Variants of an antibody Fv against a DUF1858 domain-containing protein

The starting design was an antibody Fv that rested loops from both chains on a DUF1858 domain-containing protein.

Target, possibly a single domain of that protein: MSEKVTKDMTISEVLKKNPKTAEVFMKHGMQCLGCPSAAGETVEQAAMVHGADADKLLEELNKVFENEE

Starting design: VH: QVQLVQSGAEVKKPGASVKVSCKASGYGFDASAFHWVRQAPGQGLEWMGRILPEWDLPKYAPRLQDRVTMTRDTSTSTVYMELSSLRSEDTAVYYCARLLDDEGMTEGVWGQGTTVTVSS VL: DVVMTQSPLSLPVTLGQPASISCKSSQSLLLNNGNNRLNWFQQRPGQSPRRLIYKASNRDSGVPDRFSGSGSGTDFTLKISRVEAEDVGVYYCMQNWADILTFGQGTRLEIK

Modelled complex:
Amino acid sequence: MSEKVTKDMTISEVLKKNPKTAEVFMKHGMQCLGCPSAAGETVEQAAMVHGADADKLLEELNKVFENEE
Amino acid sequence: QVQLVQSGAEVKKPGASVKVSCKASGYGFDASAFHWVRQAPGQGLEWMGRILPEWDLPKYAPRLQDRVTMTRDTSTSTVYMELSSLRSEDTAVYYCARLLDDEGMTEGVWGQGTTVTVSS
Amino acid sequence: DVVMTQSPLSLPVTLGQPASISCKSSQSLLLNNGNNRLNWFQQRPGQSPRRLIYKASNRDSGVPDRFSGSGSGTDFTLKISRVEAEDVGVYYCMQNWADILTFGQGTRLEIK
């Protein structure tokens, strides 16, 4: 079973599953991934708050899991 | 009141390496990146790279990637920049910085700078 | 890499007069939430850089209100309404839109 990153997952959950997603979040304008305010945000909430496109963010996050080497 | 305190000035010969430390005081060591920026005498600012200390994830400027290494020690809240195969054009002031303007957190802090002089 | 271009590179100014520095980026720095990832730094002689402005127009803590930033997308301006002697130094714009940070060339402000 392959897992997909969903809009409902928190940033913390995504990072715990694959730390290489940190660079994707930063590329989309999220610079404080370890801040208390960011830890509980879902991917969708973080995109809205930090000025990212949620659909593009999800697409790139899922590419990290698909292309994991 | 985050502060960044760097190690002292260094004089090196061509071909040597230098390792500069940057100790963060206050909280939030793991929260965001540490950047390294250098400035040759009379010149502008050149970004060298950054490290994400929580995940030990560096990213380097392509021009320097073969010679630069960035590491961290979470137990001492310290990040390091090591530049190898030094040349005279590496003579510069080396700064660490935290340059965060994300939601809920703002930091625009620079270390005091570390002068590295490369001379024969 | 995002290229940042400042003008002028040298800015002699009479005390008490306004100063204006332009910064242009090779791509838009605008985020979907309306914020621009553009910063201004001041470097006084012999000192580390100090952030003046973040998100194009927000003054950092302790920065006098004679400093203001404006612009969006690719064109940004730093203004000093009345230049004081302590304002001598080099001013840099920087983008943090990308993971790789880039700086403008710097604008040296001097008193005539």
């Amino acid at each position: 079973m392959s897992e997909k990153v969903t809009k409902d997952m928190t940033i913390s959950e995504v990072l715990k599953k694959n730390p290489k997603t940190a660079e994707v979040f930063m590329k989309h304008g999220m610079q404080c991934l370890g801040c208390p305010s960011a830890a509980g945000e879902t991917v969708e909430q973080a995109a809205m708050v930090h000025g990212a496109d949620a659909d593009k963010l999800l697409e790139e996050l899922n590419k990290v899991f698909e292309n994991e080497e | 009141q985050v502060q960044l305190v760097q190690s002292g000035a260094e004089v090196k010969k061509p071909g040597a390496s230098v390792k500069v430390s940057c100790k963060a005081s206050g909280y939030g060591f793991d929260a965001s990146a540490f950047h390294w920026v250098r400035q040759a005498p009379g010149q502008g600012l050149e970004w060298m790279g950054r490290i994400l200390p929580e995940w030990d994830l560096p990213k380097y400027a392509p021009r320097l990637q073969d010679r630069v290494t960035m590491t961290r020690d979470t137990s001492t809240s310290t990040v390091y920049m090591e530049l190898s195969s030094l040349r005279s054009e590496d003579t510069a002031v080396y700064y660490c910085a935290r340059l965060l303007d994300d939601e809920g957190m703002t930091e625009g802090v620079w270390g005091q700078g570390t002068t590295v002089t490369v001379s024969s | 890499d995002v290229v940042m271009t400042q003008s002028p590179l040298s800015l002699p100014v009479t005390l008490g007069q306004p100063a204006s520095i332009s910064c242009k980026s090779s791509q838009s720095l605008l985020l979907n939430n309306g914020n621009n990832r553009l910063n201004w730094f001041q470097q006084r002689p012999g000192q580390s850089p100090r952030r003046l402005i973040y998100k194009a127009s927000n003054r950092d803590s302790g920065v006098p209100d004679r400093f203001s930033g404006s612009g969006s997308g690719t064109d940004f301006t730093l203004k000093i309404s009345r230049v004081e002697a302590e304002d001598v130094g080099v001013y840099y714009c920087m983008q943090n839109w990308a993971d790789i940070l880039t700086f403008g060339q710097g604008t040296r402000l001097e008193i005539k």

All structures and binding outcomes here were computed, and none was measured. Residues are numbered sequentially along each chain, not by an antibody convention.

Heavy-chain CDR-H3 lay over the target loop carrying Gln31 and Cys32 and reached target Val49 and His50, while CDR-H2 leaned on target Leu15, Pro19 and Met26. Light-chain CDR-L1 gathered around target Gly51. Each trial altered the working design, meaning the best so far, and was compared with it.

Trial 1 combined heavy-chain p.Trp55Met and p.Glu103Ser with light-chain p.Arg37Tyr. The tryptophan had covered target Leu15, Pro19 and Leu33, the glutamate had touched Val49, and the arginine had hydrogen-bonded to the Gly29 backbone. With these changes, the complex was predicted to be less stable. The pose shifted: methionine met target Leu15 and Lys16 and serine left Val49, although tyrosine preserved the Gly29 bond. Reduced nonpolar contact may have contributed.

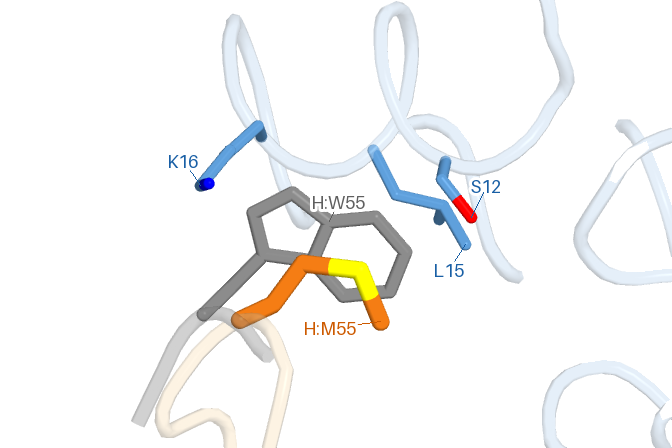
Heavy-chain p.Trp55Met, with the old binder laid onto the new pose, the old side chain gray, the new one orange, and target Ser12, Leu15 and Lys16 blue. Here and below, any dashes link polar atoms that lie close in one sampled model; only those that persist from model to model count as bonds in the text.

Trial 2 made heavy-chain p.Arg50Lys in CDR-H2, where arginine had only grazed target Glu23 and Met26. This left the binder's predicted hold far looser than the working design's. No reliable pose emerged, and such faint original contacts did not explain why a swap that kept the charge cost so much.

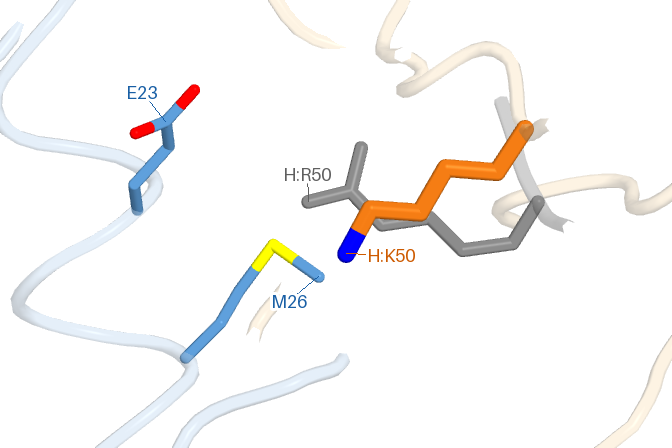
Heavy-chain p.Arg50Lys beside target Glu23 and Met26.

Trial 3 introduced heavy-chain p.Ala31His in CDR-H1, where the alanine's backbone had hydrogen-bonded to that of target Leu33 and Gly34. The variant was predicted to underperform the working design. Its placement was uncertain, but a bulky ring may fit poorly where backbones approach so closely.

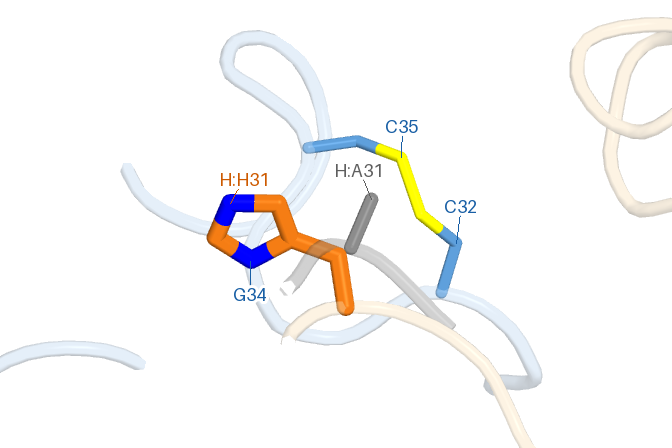
Heavy-chain p.Ala31His beside target Cys32, Gly34 and Cys35.

Trial 4 paired heavy-chain p.Trp55Ala with light-chain p.Asn96Tyr. The tryptophan had lain on the target's Leu15 patch, and the asparagine's backbone had bonded to target Gln31. Predicted binding showed a large regression, with no dependable pose. Removing one ring could have left a gap, or adding the other could have caused crowding.

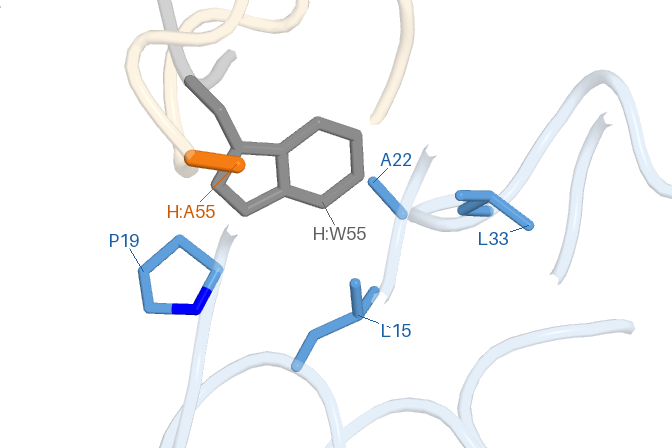
Heavy-chain p.Trp55Ala with target Leu15, Pro19, Ala22 and Leu33.

Trial 5 paired heavy-chain p.Ser32Ile with light-chain p.Trp97Leu, at positions that had brushed target Gln31 and Lys27, respectively. With both in place, the complex was expected to be more stable, and this became the working design. Isoleucine settled against target Cys32, while leucine stayed peripheral. Heavy-chain Asp101 gained a hydrogen bond to target Gln31 and light-chain Ala98 met target Lys27, though heavy-chain Ala31 lost its backbone bonds. Better seating around target Gln31 may have helped, but neither change was tested alone.

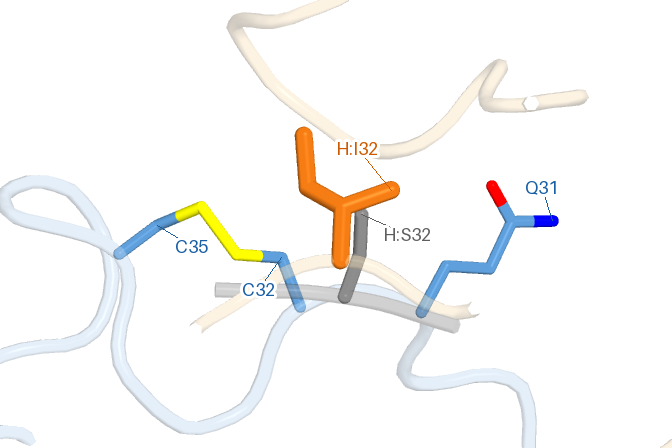
Heavy-chain p.Ser32Ile with target Gln31, Cys32 and Cys35.

Trial 6 combined heavy-chain p.Tyr27Met with light-chain p.Arg37Tyr and p.Asp99Gly. The tyrosine had made no lasting contact, the arginine had bonded to target Gly29, and the aspartate had touched target Met26 near the like-charged Glu23. The changes loosened the modelled hold. Methionine found no steady partner, and both light-chain positions kept only faint contact. Losing the Gly29 bond and nearby packing may have outweighed any relief of charge repulsion.

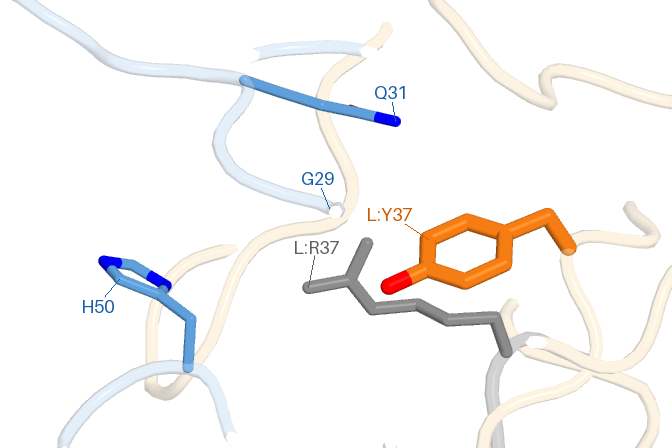
Light-chain p.Arg37Tyr beside target Gly29, Gln31 and His50.

Trial 7 made heavy-chain p.Tyr27Trp, p.Asp102Thr and p.Glu103Leu. The tyrosine had lacked a steady partner, the aspartate had hydrogen-bonded to target Gln31 and His50, and the glutamate had rested on Val49. The set fell far below the working design in predicted binding and could not be placed reliably. Removing neighbouring carboxylates plausibly disrupted the polar contacts of CDR-H3.

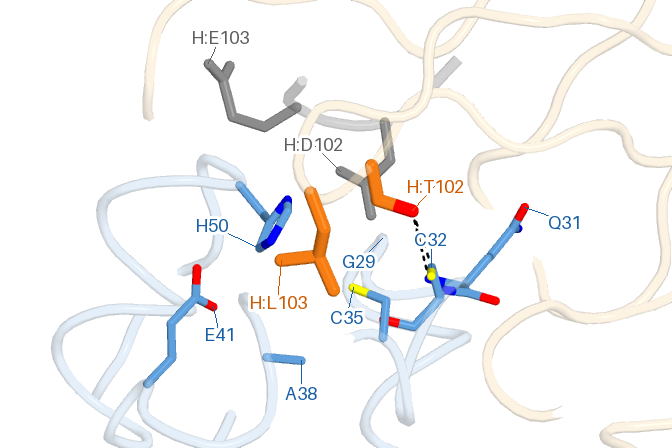
Heavy-chain p.Asp102Thr and p.Glu103Leu with target Gln31, Cys32, Glu41 and His50.

Trial 8 joined heavy-chain p.Ile32Asn and p.Asp102Arg to light-chain p.Asp99Met. On the target, the isoleucine had contacted Cys32, the heavy-chain aspartate Gln31 and His50, and the light-chain aspartate Met26. The computed result was a large step back. No trustworthy pose showed why, though arginine's side chain cannot accept hydrogen bonds as aspartate's does.

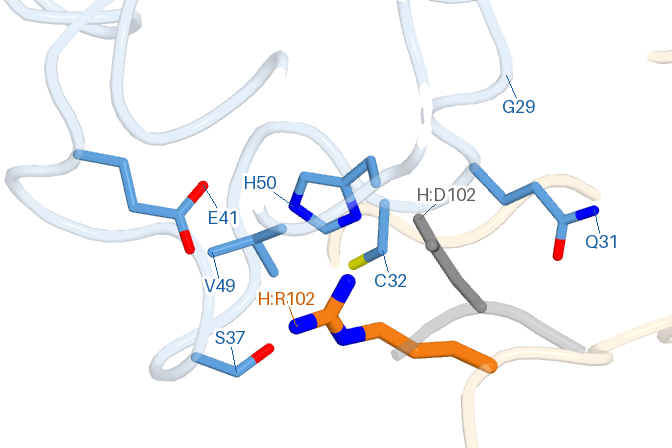
Heavy-chain p.Asp102Arg, laid onto the earlier design's pose, with target Gln31, Glu41 and His50.

Trial 9 made light-chain p.Leu31Tyr, where leucine had skimmed target His50 and Gly51. With tyrosine there, the complex was predicted to be far less stable. The pose was unresolved, but the larger ring may have hindered the close approach of CDR-L1 to this target loop.

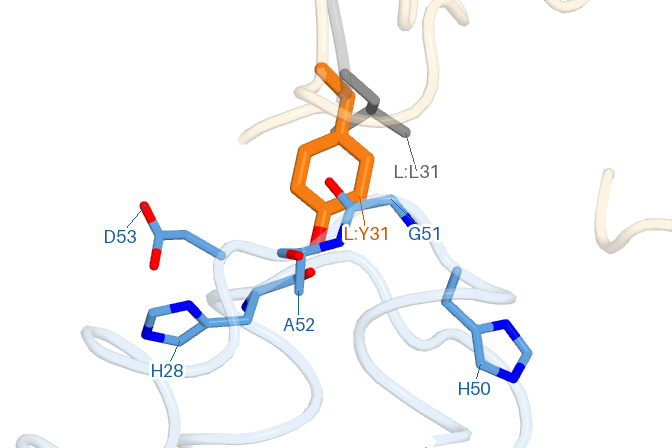
Light-chain p.Leu31Tyr, laid onto the earlier design's pose, with target His50, Gly51 and Ala52.

Trial 10 introduced heavy-chain p.Gly104Tyr at a CDR-H3 position without consistent target contact. It tightened the predicted hold and was carried forward. Tyrosine lay against target Ser37, Ala38, Glu41, Val49 and His50 and hydrogen-bonded to Glu41, while heavy-chain Glu103 gained a bond to target His50. The ring apparently filled unused space, with a polar tip suited to the acidic edge.

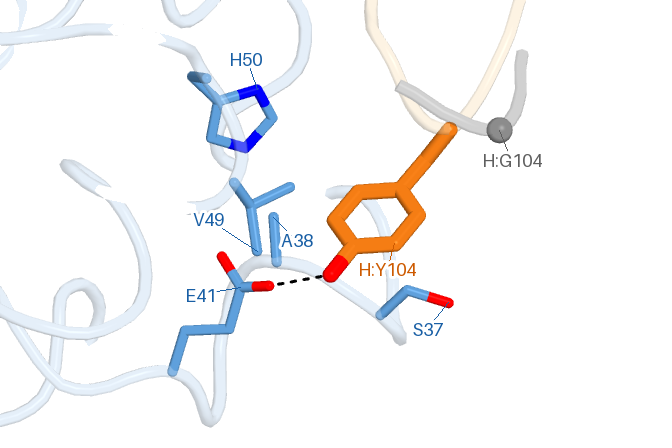
Heavy-chain p.Gly104Tyr with target Ser37, Ala38, Glu41, Val49 and His50.

Trial 11 paired heavy-chain p.Asp101Asn with light-chain p.Asp99Gln. The former aspartate had bonded to target Gln31 through both backbone and side chain, and the latter had touched target Met26 and Lys27. The pair was predicted to underperform the working design by a wide margin. Asparagine scarcely reached target Gln31, and glutamine kept only Met26. The lost Gln31 bonds were a likely cause, though not an isolated one.

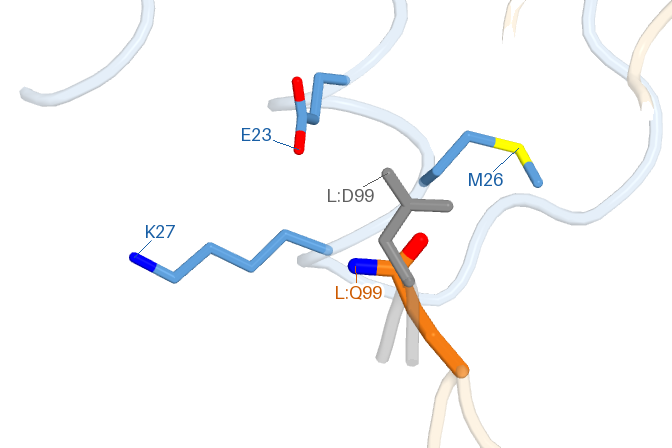
Light-chain p.Asp99Gln beside target Glu23, Met26 and Lys27.

Trial 12 combined heavy-chain p.Pro58Thr and p.Asp102Gln with light-chain p.Ala98Glu. On the target, proline had grazed Glu23, aspartate had bonded to Gln31 and His50, and alanine had rested on Lys27. Predicted binding regressed sharply. Glutamine held no steady contact, the other new residues made only glancing ones, and heavy-chain Asp101 switched its bonds to the target backbone. Disturbance around target Gln31 again seemed a plausible reason.

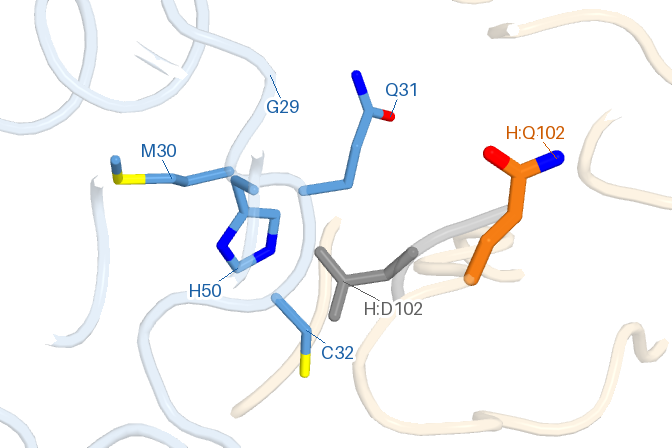
Heavy-chain p.Asp102Gln with target Met30, Gln31, Cys32 and His50.

Trial 13 made heavy-chain p.Ile32Ser, p.Glu54Lys and p.Met105Tyr. Isoleucine had touched target Cys32, glutamate had lacked a regular partner, and methionine had touched target Cys35. With these changes the complex was computed to be more stable, and all entered the working design. The restored serine still met target Cys32, and lysine brushed Gly34. Tyrosine covered target Cys32 and Cys35 and bonded to the Ser37 backbone. That mix of packing and hydrogen bonding may explain the gain, although the other changes could have contributed.

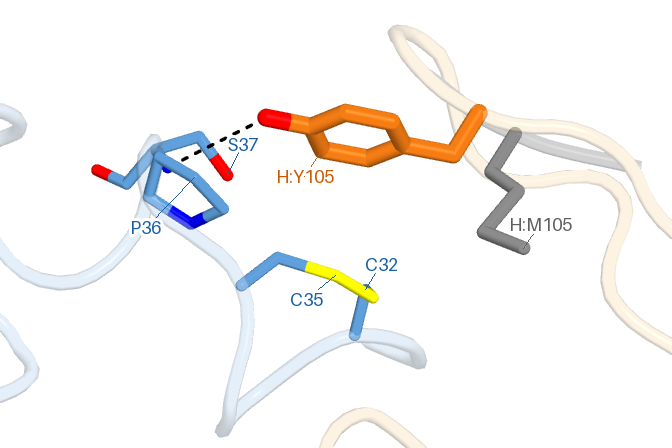
Heavy-chain p.Met105Tyr with target Cys32, Cys35, Pro36 and Ser37.

Trial 14 made heavy-chain p.Leu52Val, p.Leu99Asp and p.Tyr104Trp. The leucines had respectively contacted target Met26 and grazed Gln31, and the tyrosine had spanned target Ser37, Glu41, Val49 and His50. The predicted hold became far looser, and no convincing pose was found. Shorter reach, a possibly buried charge or an oversized ring could each have been responsible.

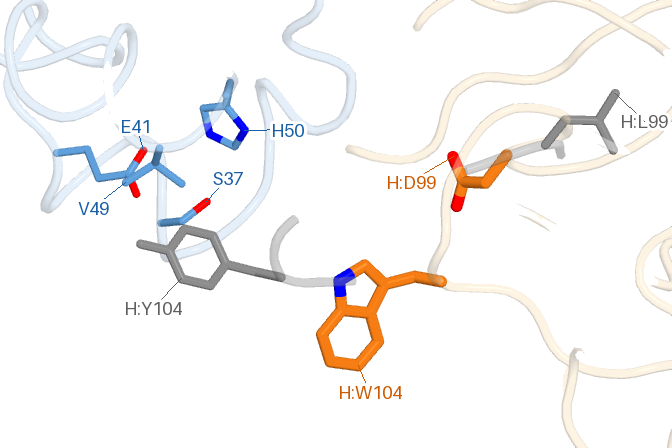
Heavy-chain p.Tyr104Trp and p.Leu99Asp, laid onto the earlier design's pose, with target Ser37, Glu41, Val49 and His50.

Trial 15 combined heavy-chain p.Arg50Gln, p.Leu57Ile and p.Asp102Arg. On the target, arginine had skimmed Glu23 and Met26, leucine had covered Pro19, and aspartate had bonded to Gln31 and His50. The set was predicted to trail the working design badly. Glutamine met target Met26, isoleucine moved to Glu23, and the new arginine formed a salt bridge with Glu41 and bonds to Ser37 and His50. However, heavy-chain Trp55 left target Pro19, heavy-chain Lys59 lost its salt bridge to target Glu23, and heavy-chain Asp101 lost its backbone bond to target Gln31. The attractive new contacts apparently did not repay those losses.

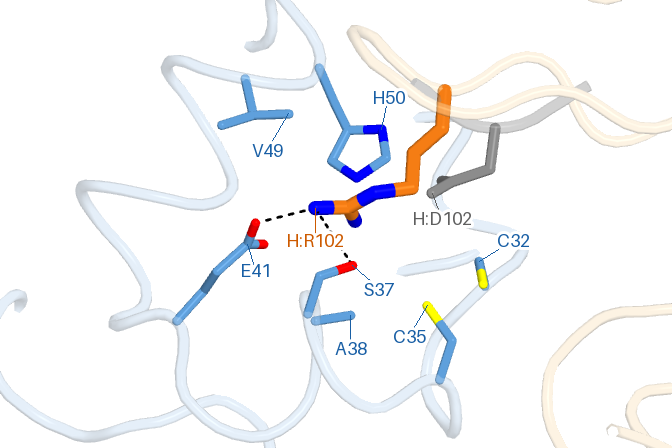
Heavy-chain p.Asp102Arg with target Cys32, Ser37, Glu41 and His50.

Trial 16 made heavy-chain p.Tyr104Ser, where tyrosine had bonded to target Glu41 and lain against Ser37, Val49 and His50. This was a large regression in predicted binding. Serine only brushed target Ser37, and heavy-chain Glu103 lost target His50. A hydroxyl without the ring's reach and surface was evidently insufficient.

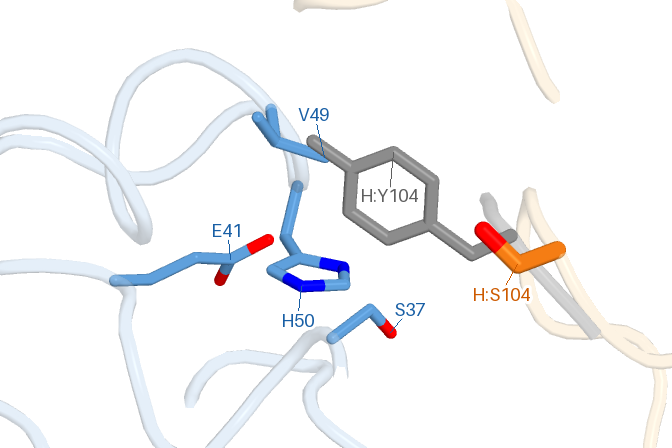
Heavy-chain p.Tyr104Ser with target Ser37, Glu41, Val49 and His50.

Trial 17 paired heavy-chain p.Trp55Leu and p.Leu100Val. The tryptophan had covered target Leu15, Pro19 and Leu33, and the leucine target Gln31 and Cys32. With this pair, the complex was expected to be less stable. The new leucine hardly reached the patch, and valine kept only target Gln31. Both were probably too small, despite new hydrogen bonds elsewhere.

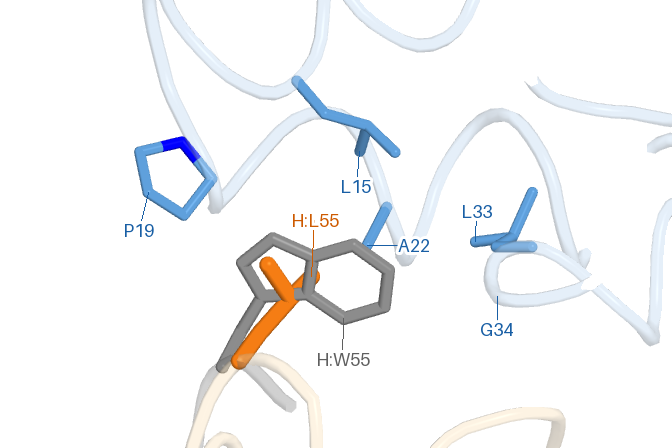
Heavy-chain p.Trp55Leu with target Leu15, Pro19, Ala22 and Leu33.

The best design overall came from trial 13 and ranked far above the start in predicted binding, with a confidently modelled interface. It differed from the start by heavy-chain p.Glu54Lys, p.Gly104Tyr and p.Met105Tyr and light-chain p.Trp97Leu.

Final design: VH: QVQLVQSGAEVKKPGASVKVSCKASGYGFDASAFHWVRQAPGQGLEWMGRILPKWDLPKYAPRLQDRVTMTRDTSTSTVYMELSSLRSEDTAVYYCARLLDDEYYTEGVWGQGTTVTVSS VL: DVVMTQSPLSLPVTLGQPASISCKSSQSLLLNNGNNRLNWFQQRPGQSPRRLIYKASNRDSGVPDRFSGSGSGTDFTLKISRVEAEDVGVYYCMQNLADILTFGQGTRLEIK

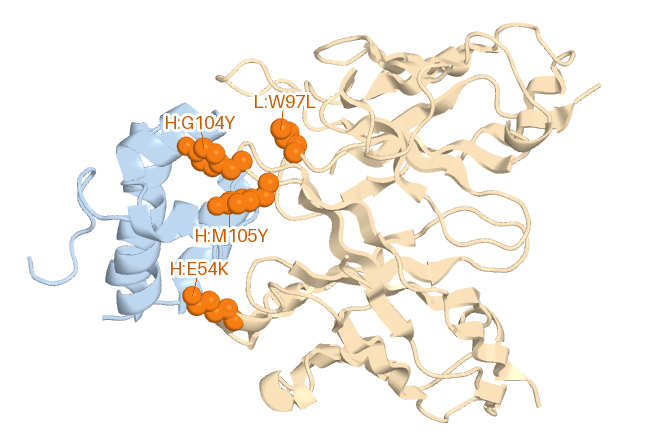
The whole final complex, with the target pale blue, the binder pale orange and side chains that differ from the start as orange spheres.

The predictions favoured a CDR-H3 that combined short acidic side chains with aromatic ones. Heavy-chain Asp101 and Asp102 supplied hydrogen bonds around target Gln31 and His50, heavy-chain Tyr104 reached between target Glu41 and His50, and heavy-chain Tyr105 covered the target's cysteines. Tyrosine at heavy-chain position 104 had the clearest support, beating both glycine and serine in single changes. Around this core, the favoured designs kept large nonpolar side chains, with heavy-chain Trp55 on the target's Leu15 patch and heavy-chain Leu100 by target Gln31, while light-chain CDR-L1 bonded to the target backbone.

The predictions argued against histidine at heavy-chain position 31, tyrosine at light-chain position 31 and lysine in place of heavy-chain Arg50. Every variant that shrank heavy-chain Trp55 or replaced heavy-chain Asp101 or Asp102 also ranked lower, although those changes always came with others.